# Changing a nanobody against ribosome-binding factor A

The target is ribosome-binding factor A from Actinomycetota: MPQGPRTERVGEGLREILAEAIHKLKDPRIGFVTITGVKVSRDLRVAWVSFTAFGDEAAKAGSRAALRSATPHLRHELGRQIRLKVVPELRFEEDDTLATGERIDRIIDRLHHEEGASHDA

The starting nanobody, numbered sequentially rather than by an antibody scheme: EVQLVESGGGLVQPGGSLTLSCAASGSIAGMANLAWYRQAPGKKRELVAGINRAGYPSYMDSVKGRFTISRDNAKNSVYLQMNSLRAEDTAVYYCAAQKSLAGGFDYWGQGTLVTVSS

Backbone model:
């Protein structure tokens, strides 16, 4: 699903707000989760929030249930912090391609940091 | 800015135990996730155990029941208790911290070697 510059910026802003709100949840079923991306519809009324969960099946099921249960609260928190006229409806989807953790590369991140933007060209 | 330093690695026989410690130079209380990763020779780095801000631990299947992760925010430390060690647990173990659930793991230690051999 292609993203335009405005929807991409909105998605990145939502990702940061949601990450902060989710890590403050007190639900004991929330486990080790990471927000891997947020995509928004063209009309900005729906946001798809991709996440990974780490652990056995019981832990992953708990994380899914906790995020589902927290959705109204999380949407409320977005409404307090975003400057959109309509607060998007949140739909969580699990991104199982990142469940292994293979995508973390500390050395590449360090090299990019030391070289600045030259690699990014 | 937080620096992480691991300790406690060493040579141990199969079935033995080790406790890994990770000392942070600053506060870990606000970190979204703290984790132990490991990398065996010729293999990709893998997430072994993680603990979220609320203190709930998670483990990869092969270490569940044998390893215990914990955090002590007052001491800015993360621990990995490793019991019933196997040859396959041989690796360099890294402590890592993730500041935001939306970001990557931005803070890494230099690693401590664990060797399980008879």
């Amino acid at each position: 699903m292609p993203q335009g510059p405005r929807t991409e910026r909105v998605g990145e802003g939502l990702r940061e707000i949601l990450a902060e709100a989710i890590h403050k949840l007190k639900d004991p079923r929330i486990g080790f989760v990471t927000i891997t991306g947020v995509k928004v519809s063209r009309d900005l009324r729906v946001a798809w929030v991709s996440f990974t969960a780490f652990g056995d099946e019981a832990a992953k099921a708990g994380s899914r249930a906790a995020l589902r249960s927290a959705t109204p609260h999380l949407r409320h928190e977005l409404g307090r912090q975003i400057r959109l006229k309509v607060v998007p409806e949140l739909r969580f989807e699990e991104d199982d391609t990142l469940a292994t953790g293979e995508r973390i590369d500390r050395i590449i991140d360090r090299l990019h940091h030391e070289e600045g933007a030259s690699h990014d060209a | 800015e937080v620096q992480l330093v691991e300790s406690g690695g060493g040579l141990v026989q199969p079935g033995g135990s080790l406790t890994l410690s990770c000392a942070a130079s600053g506060s870990i209380a606000g970190m979204a996730n703290l984790a132990w990763y490991r990398q065996a020779p010729g293999k990709k780095r893998e997430l072994v155990a993680g603990i979220n801000r609320a203190g709930y631990p998670s483990y990869m299947d092969s270490v569940k029941g044998r390893f215990t992760i914990s955090r002590d925010n007052a001491k800015n430390s993360v621990y990995l208790q490793m019991n019933s060690l196997r040859a396959e647990d041989t690796a360099v173990y890294y402590c890592a911290a993730q500041k935001s659930l939306a970001g990557g793991f931005d803070y890494w230690g230099q690693g401590t070697l664990v060797t399980v051999s008879s």

Every structure and outcome here is a computed prediction, and none has been measured.

## Candidate 1: A35I+A102Y

Q: Does A35I+A102Y favour binding or disfavour it, compared with the starting design?

A: It disfavours predicted binding. In the starting binder, A35 in CDR1 rests against target F32, while A102 in CDR3 lies against target R15 and hydrogen-bonds to it through the backbone. With both alanines enlarged, the binder has no reliable placement. Crowding is plausible, but neither change can be singled out. The template, meaning the best design so far, remains the starting one.

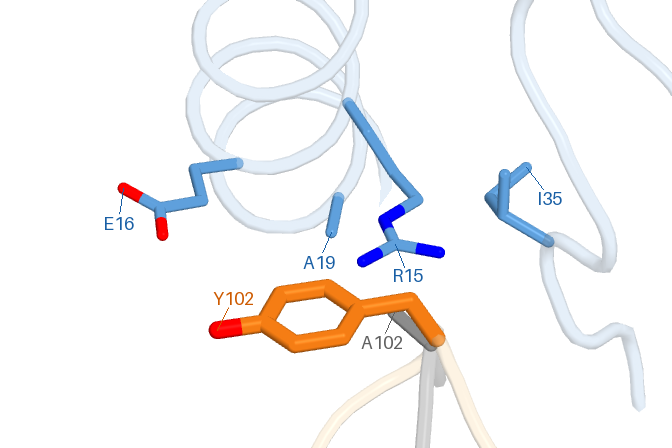
A102Y near target R15, E16, A19 and I35, with the old side chain gray, the new one orange and target residues blue. The close-ups each come from a single predicted structure, whose polar contacts are dashed; the text counts only contacts that most of the models share.

## Candidate 2: F105H

Q: What is the verdict on F105H: tighter, looser or the same binding?

A: About the same, as modelled. F105 in CDR3 packs against target F32, which the smaller, more polar histidine only grazes. Binder N52 also loses its hydrogen bond to the backbone of target I30. Neither contact seems decisive here, and the template stays.

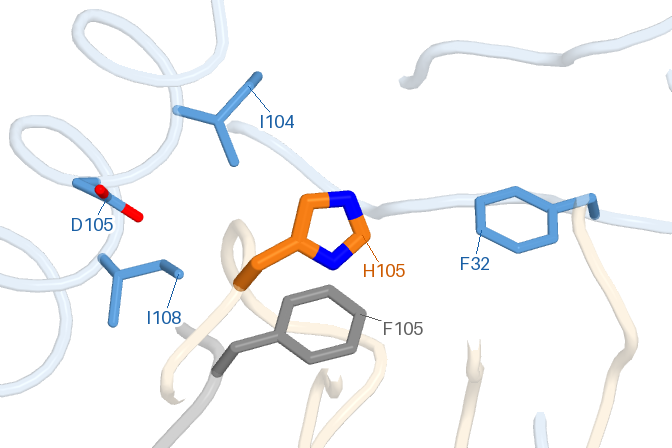
F105H beside target F32, I104, D105 and I108.

## Candidate 3: Y56F

Q: Does Y56F make this binder stickier to the target?

A: No, it is predicted to be about equally sticky. Either ring at this CDR2 position lies against target P28, suggesting that the tyrosine hydroxyl adds little. The bond from binder N52 to target I30 again disappears without evident cost. The template keeps Y56.

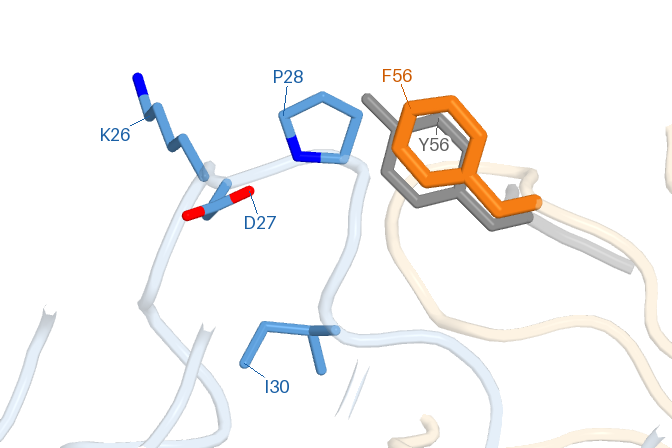
Y56F with target K26, D27, P28 and I30.

## Candidate 4: A32Y+Y59W

Q: How does A32Y+Y59W affect the binder's recognition of the target?

A: Predicted recognition suffers. Binder A32 in CDR1 sits against target H23, and Y59 in CDR2 brushes target F54, G55 and D56. After the changes, the modelled complex is too uncertain to read contacts from. Tyrosine may be too large for the space beside H23, though the tryptophan could also be responsible. Neither is kept.

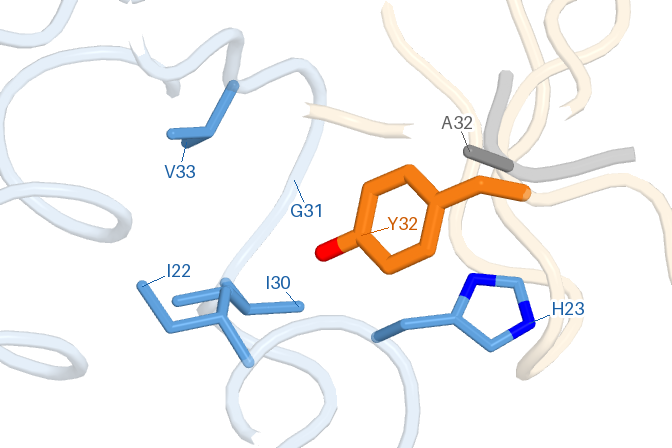
A32Y among target I22, H23, I30, G31 and V33.

## Candidate 5: A102E

Q: True or false: compared with the template, A102E changes binding very little.

A: False; predicted binding deteriorates. Glutamate might look like a natural partner for the positively charged target R15, which alanine touches and holds through a backbone hydrogen bond. Yet this candidate settles into no dependable pose, so its contacts cannot explain the loss. Alanine stays.

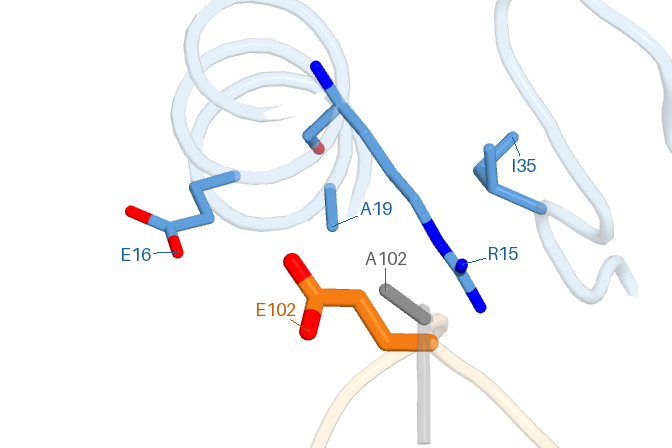
A102E near target R15, E16, A19 and I35.

## Candidate 6: A54L+F105M

Q: Does A54L+F105M favour binding or disfavour it?

A: It strongly favours predicted binding. Binder A54 in CDR2 has no lasting contact with the target, whereas leucine reaches target K26, whose long hydrocarbon stem can suit a nonpolar neighbour. In CDR3, flexible M105 takes over the phenylalanine's packing against target F32. Binder N52 loses its bond to target I30.

The new leucine contact is a tempting explanation, but methionine may also fit better, and the credit cannot be divided. This candidate becomes the template.

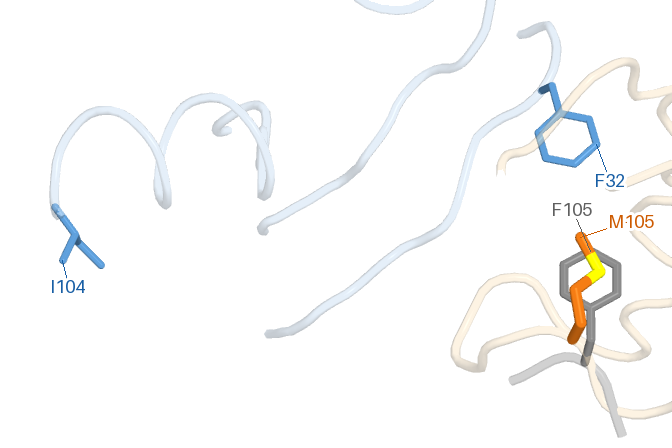
F105M beside target F32 and I104.

## Candidate 7: L101Y+G103T

Q: Tighter, looser or the same: what is the verdict on L101Y+G103T?

A: Looser, by prediction. L101 in CDR3 nestles among target A19, I22, H23 and V33, and its backbone pairs with that of target I35. Tyrosine keeps all this and also reaches target I30. Binder G103 skims target R15 and T34, and threonine skims only T34.

The hydrogen bonds nearby rearrange. Binder N33 and N52 let go of the target backbone at V33 and G31 respectively, while binder G30 gains a bond to target H23 and N52 regains target I30. Added bulk may force a poor trade, though either change could be behind it. The template stands.

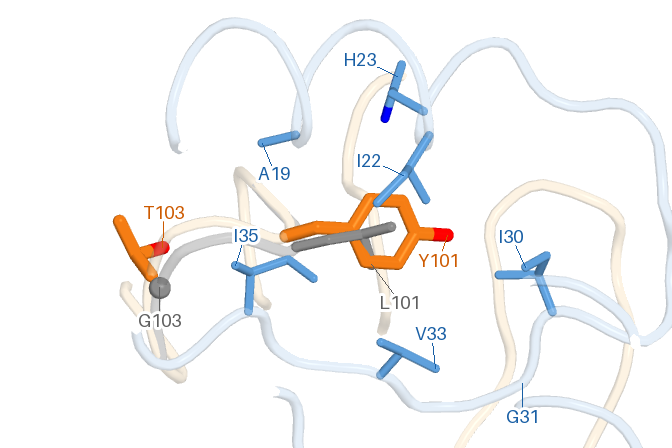
L101Y+G103T near target A19, I22, H23, I30 and V33, with the old binder laid onto the new pose.

## Candidate 8: A102T

Q: Does A102T make the binder stickier?

A: No, it is expected to be less sticky. Threonine preserves the packing and backbone bond with target R15 and adds contact with target A19. Elsewhere, binder framework residue K64 stops packing against target D56. The branched side chain may nudge the binder slightly, so that a local gain costs something farther away. It is not kept.

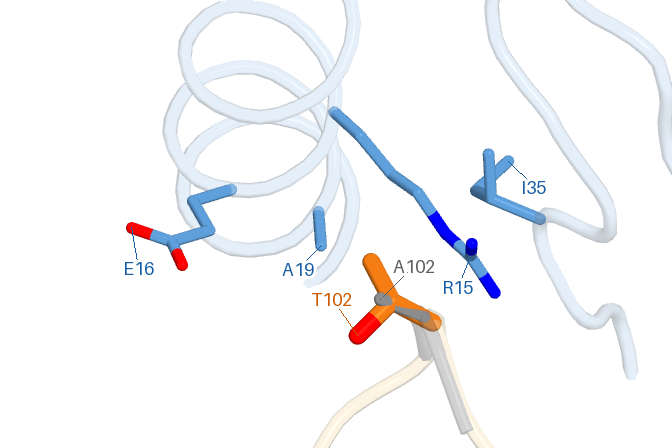
A102T near target R15, E16, A19 and I35, with the old binder overlaid on the new pose.

## Candidate 9: A102E

Q: What does A102E do to recognition now that the template carries A54L+F105M?

A: Predicted recognition suffers badly. Glutamate touches target R15 and A19, but it forms no salt bridge and gives up alanine's backbone bond to R15. Next door, binder L101 loses contact with target V33. A likely reading is that an unpaired charge enters the interface while unsettling the CDR3 loop. The template is unchanged.

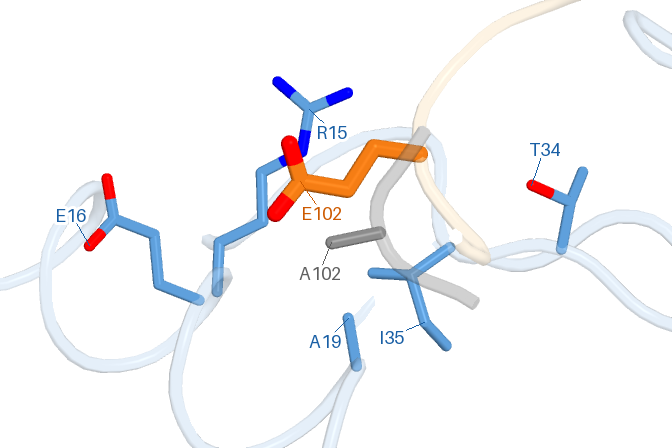
A102E among target R15, E16, A19, T34 and I35.

## Candidate 10: A102D

Q: True or false: A102D makes very little difference to binding.

A: False; computed binding deteriorates. The shorter aspartate does form a salt bridge with target R15, and binder G103 gains a backbone bond with target I35. However, the original backbone bond to R15 goes, as does the packing of binder K64 against target D56. The charge pair may not repay those losses and the cost of stripping water from an acid. The template retains A102.

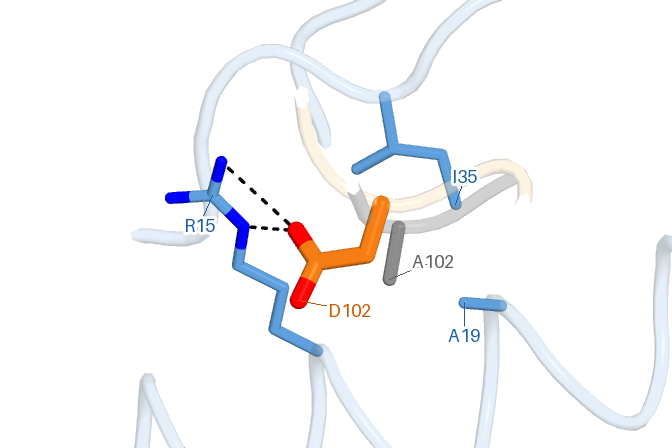
A102D beside target R15, A19 and I35, with the old binder laid onto the new pose.

## Candidate 11: A102Q

Q: Is binding favoured or disfavoured by A102Q?

A: Disfavoured, in the prediction. Glutamine spreads across target R15, E16 and A19, but lacks the backbone bond to R15, and binder K64 again loses its packing with target D56. Since glutamine is neutral, negative charge is probably not the only difficulty at this position. The change is dropped.

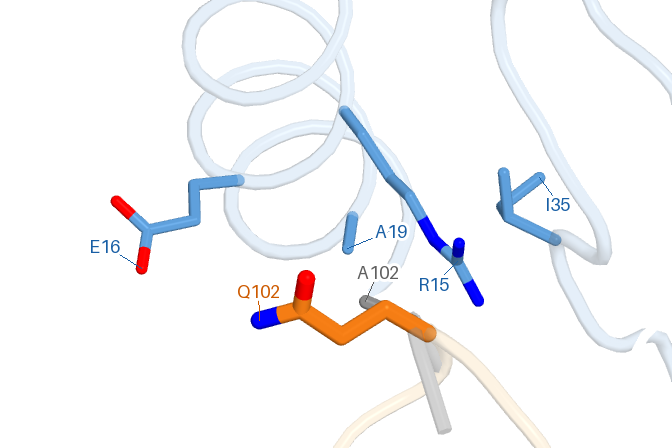
A102Q with target R15, E16, A19 and I35.

## Candidate 12: R53H

Q: What is the verdict on R53H: tighter, looser or the same?

A: Tighter, as modelled. In the template, R53 in CDR2 leans on target H23 and hydrogen-bonds to its backbone. Histidine does both and adds a bond to the backbone of target L25. Binder A32 also comes back against H23, and N52 recovers its bond to target I30.

A compact ring seems to suit this spot, where the target's helix gives way to a loop, better than a long, charged arginine. R53H joins the template.

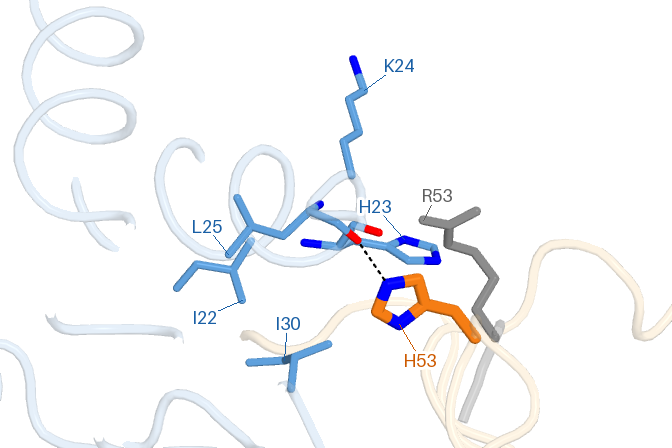
R53H beside target I22, H23, K24, L25 and I30.

## Candidate 13: A102Y

Q: Does A102Y make the updated template stickier?

A: No, about equally sticky by prediction. Tyrosine gives up the backbone bond to target R15 but lies against R15, I35 and T36. The binder shifts, and its G103 forms a backbone bond with target I35. The new contacts may offset the lost one, so size alone does not rule out a residue here. With no clear gain, alanine remains.

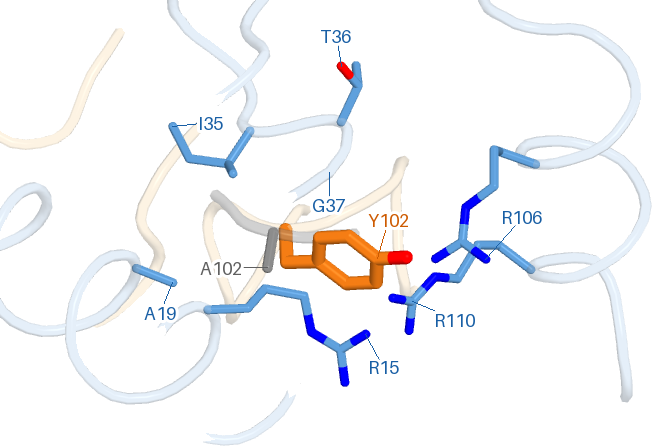
A102Y near target R15, A19, I35 and T36, with the old binder overlaid on the new pose.

## Candidate 14: G50M

Q: Could you explain the effect of G50M on recognition?

A: Modelled recognition suffers greatly. G50 in CDR2 makes only glancing contact with target F32 and F54. Methionine presses against both, but the binder moves: its A32 leaves target H23, and its N33 and N52 lose their bonds to target V33 and G31 respectively. Having no side chain, glycine probably lets the surfaces come close enough for those bonds. The template keeps it.

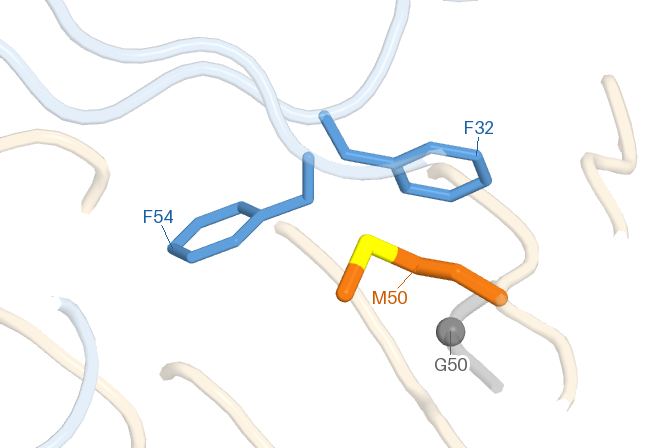
G50M with target F32 and F54.

## Candidate 15: N33I

Q: True or false: N33I leaves binding much as it is in the template.

A: False; predicted binding deteriorates sharply. N33 in CDR1 touches target F32 and hydrogen-bonds to the backbone of target V33. Isoleucine still touches F32, but its side chain cannot make that bond. The pose changes, with binder S58 meeting F32 while A35 and M105 leave it, and binder N52 loses its bond to target I30. The asparagine appears to help align the surrounding interface, and it stays.

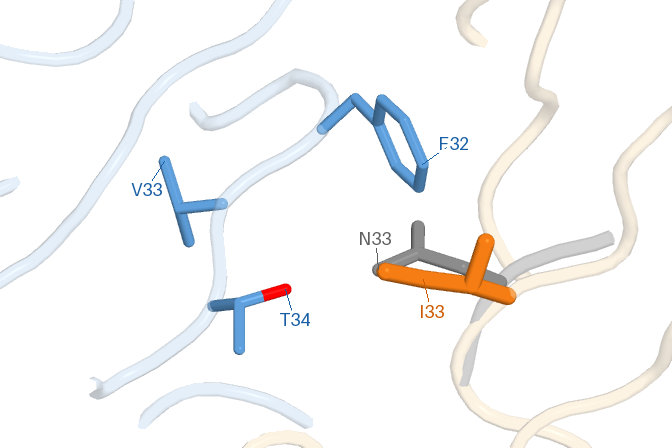
N33I beside target F32, V33 and T34.

## Candidate 16: Y56V

Q: Does Y56V favour binding or disfavour it?

A: It favours predicted binding. The CDR2 tyrosine rests on target P28, whereas valine only brushes target P28, I30 and G31. The contacts do not explain the gain. Since phenylalanine made little difference on an earlier template, one possibility is that this position is more comfortable without a bulky ring. Y56V enters the template.

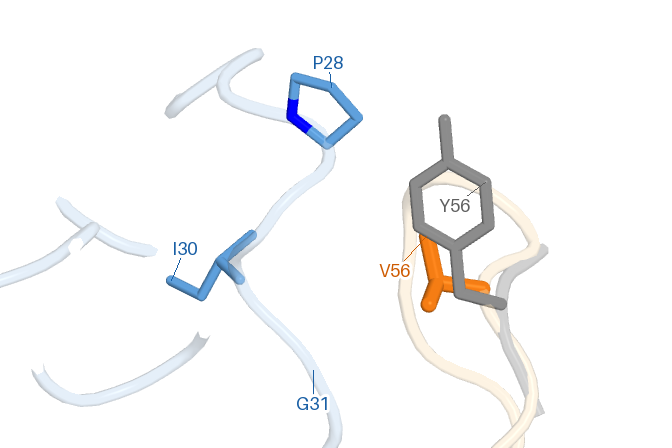
Y56V near target P28, I30 and G31.

## Candidate 17: P57A+A102S

Q: Is binding tighter, looser or the same with P57A+A102S?

A: About the same, as computed. Neither proline nor alanine at CDR2 position 57 makes a persistent target contact. S102 stays against target R15 and hydrogen-bonds to it, in place of alanine's backbone bond. Small serine looks tolerable, although the paired changes could mask each other. Neither is carried forward.

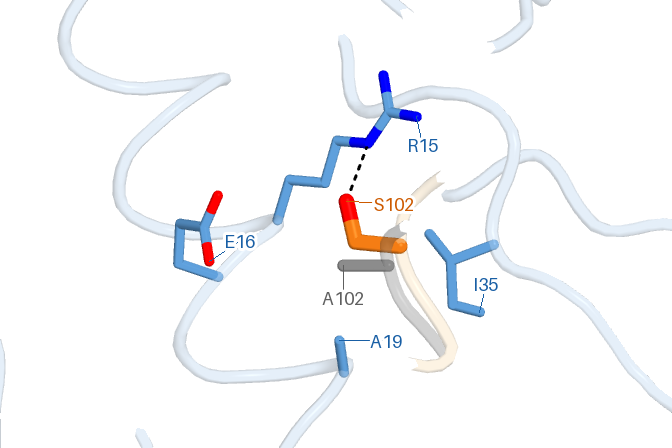
A102S near target R15, E16, A19 and I35, with the old binder laid onto the new pose.

## What this target wants from a binder

The best design carries R53H+A54L+Y56V+F105M. It is predicted to bind far better than the start, and its interface is modelled with confidence.

Its sequence: EVQLVESGGGLVQPGGSLTLSCAASGSIAGMANLAWYRQAPGKKRELVAGINHLGVPSYMDSVKGRFTISRDNAKNSVYLQMNSLRAEDTAVYYCAAQKSLAGGMDYWGQGTLVTVSS

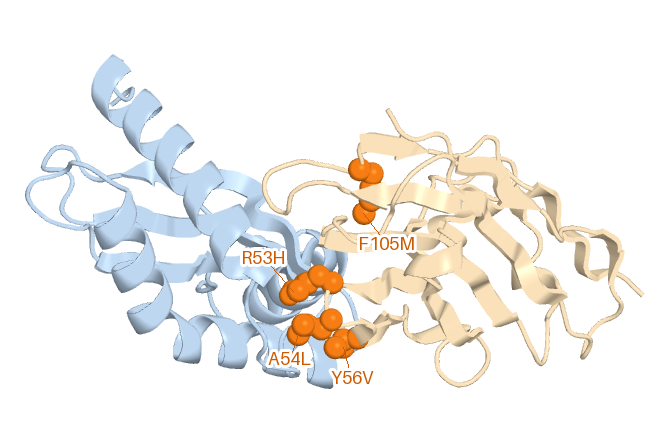
The whole final complex, with the target pale blue, the binder pale orange and side chains that differ from the start as orange spheres.

The predictions favour nonpolar packing held in place by hydrogen bonds to the target's backbone. Binder L101 fills the patch formed by target A19, I22, H23 and V33. Binder N33, A35, L47 and M105 surround target F32, while binder L47, S58 and M60 cover target F54. Among the polar links, binder N33 bonds to target V33, N52 to target I30 and G31, and Q98 to target T34, and binder K64 forms a salt bridge with target D56. Several of these positions are never varied, so their roles rest on the modelled structure alone.

In the binder's CDR2, the predictions prefer glycine at 50, a compact hydrogen-bonding histidine at 53, and valine over an aromatic ring at 56. Leucine at 54, against target K26, and methionine at 105 are favoured as a pair. At binder position 102, nothing tried beats alanine, though tyrosine roughly matches it, as does serine alongside P57A.

The predictions argue most strongly against filling binder position 50 with methionine, replacing the polar N33 with isoleucine, or putting glutamate at 102. Aspartate, glutamine and threonine at 102 also fare worse, as do the paired enlargements involving binder A32, A35 and L101. On this surface, extra contact is generally not expected to pay when it costs the hydrogen bonds to the target's backbone at G31 and V33.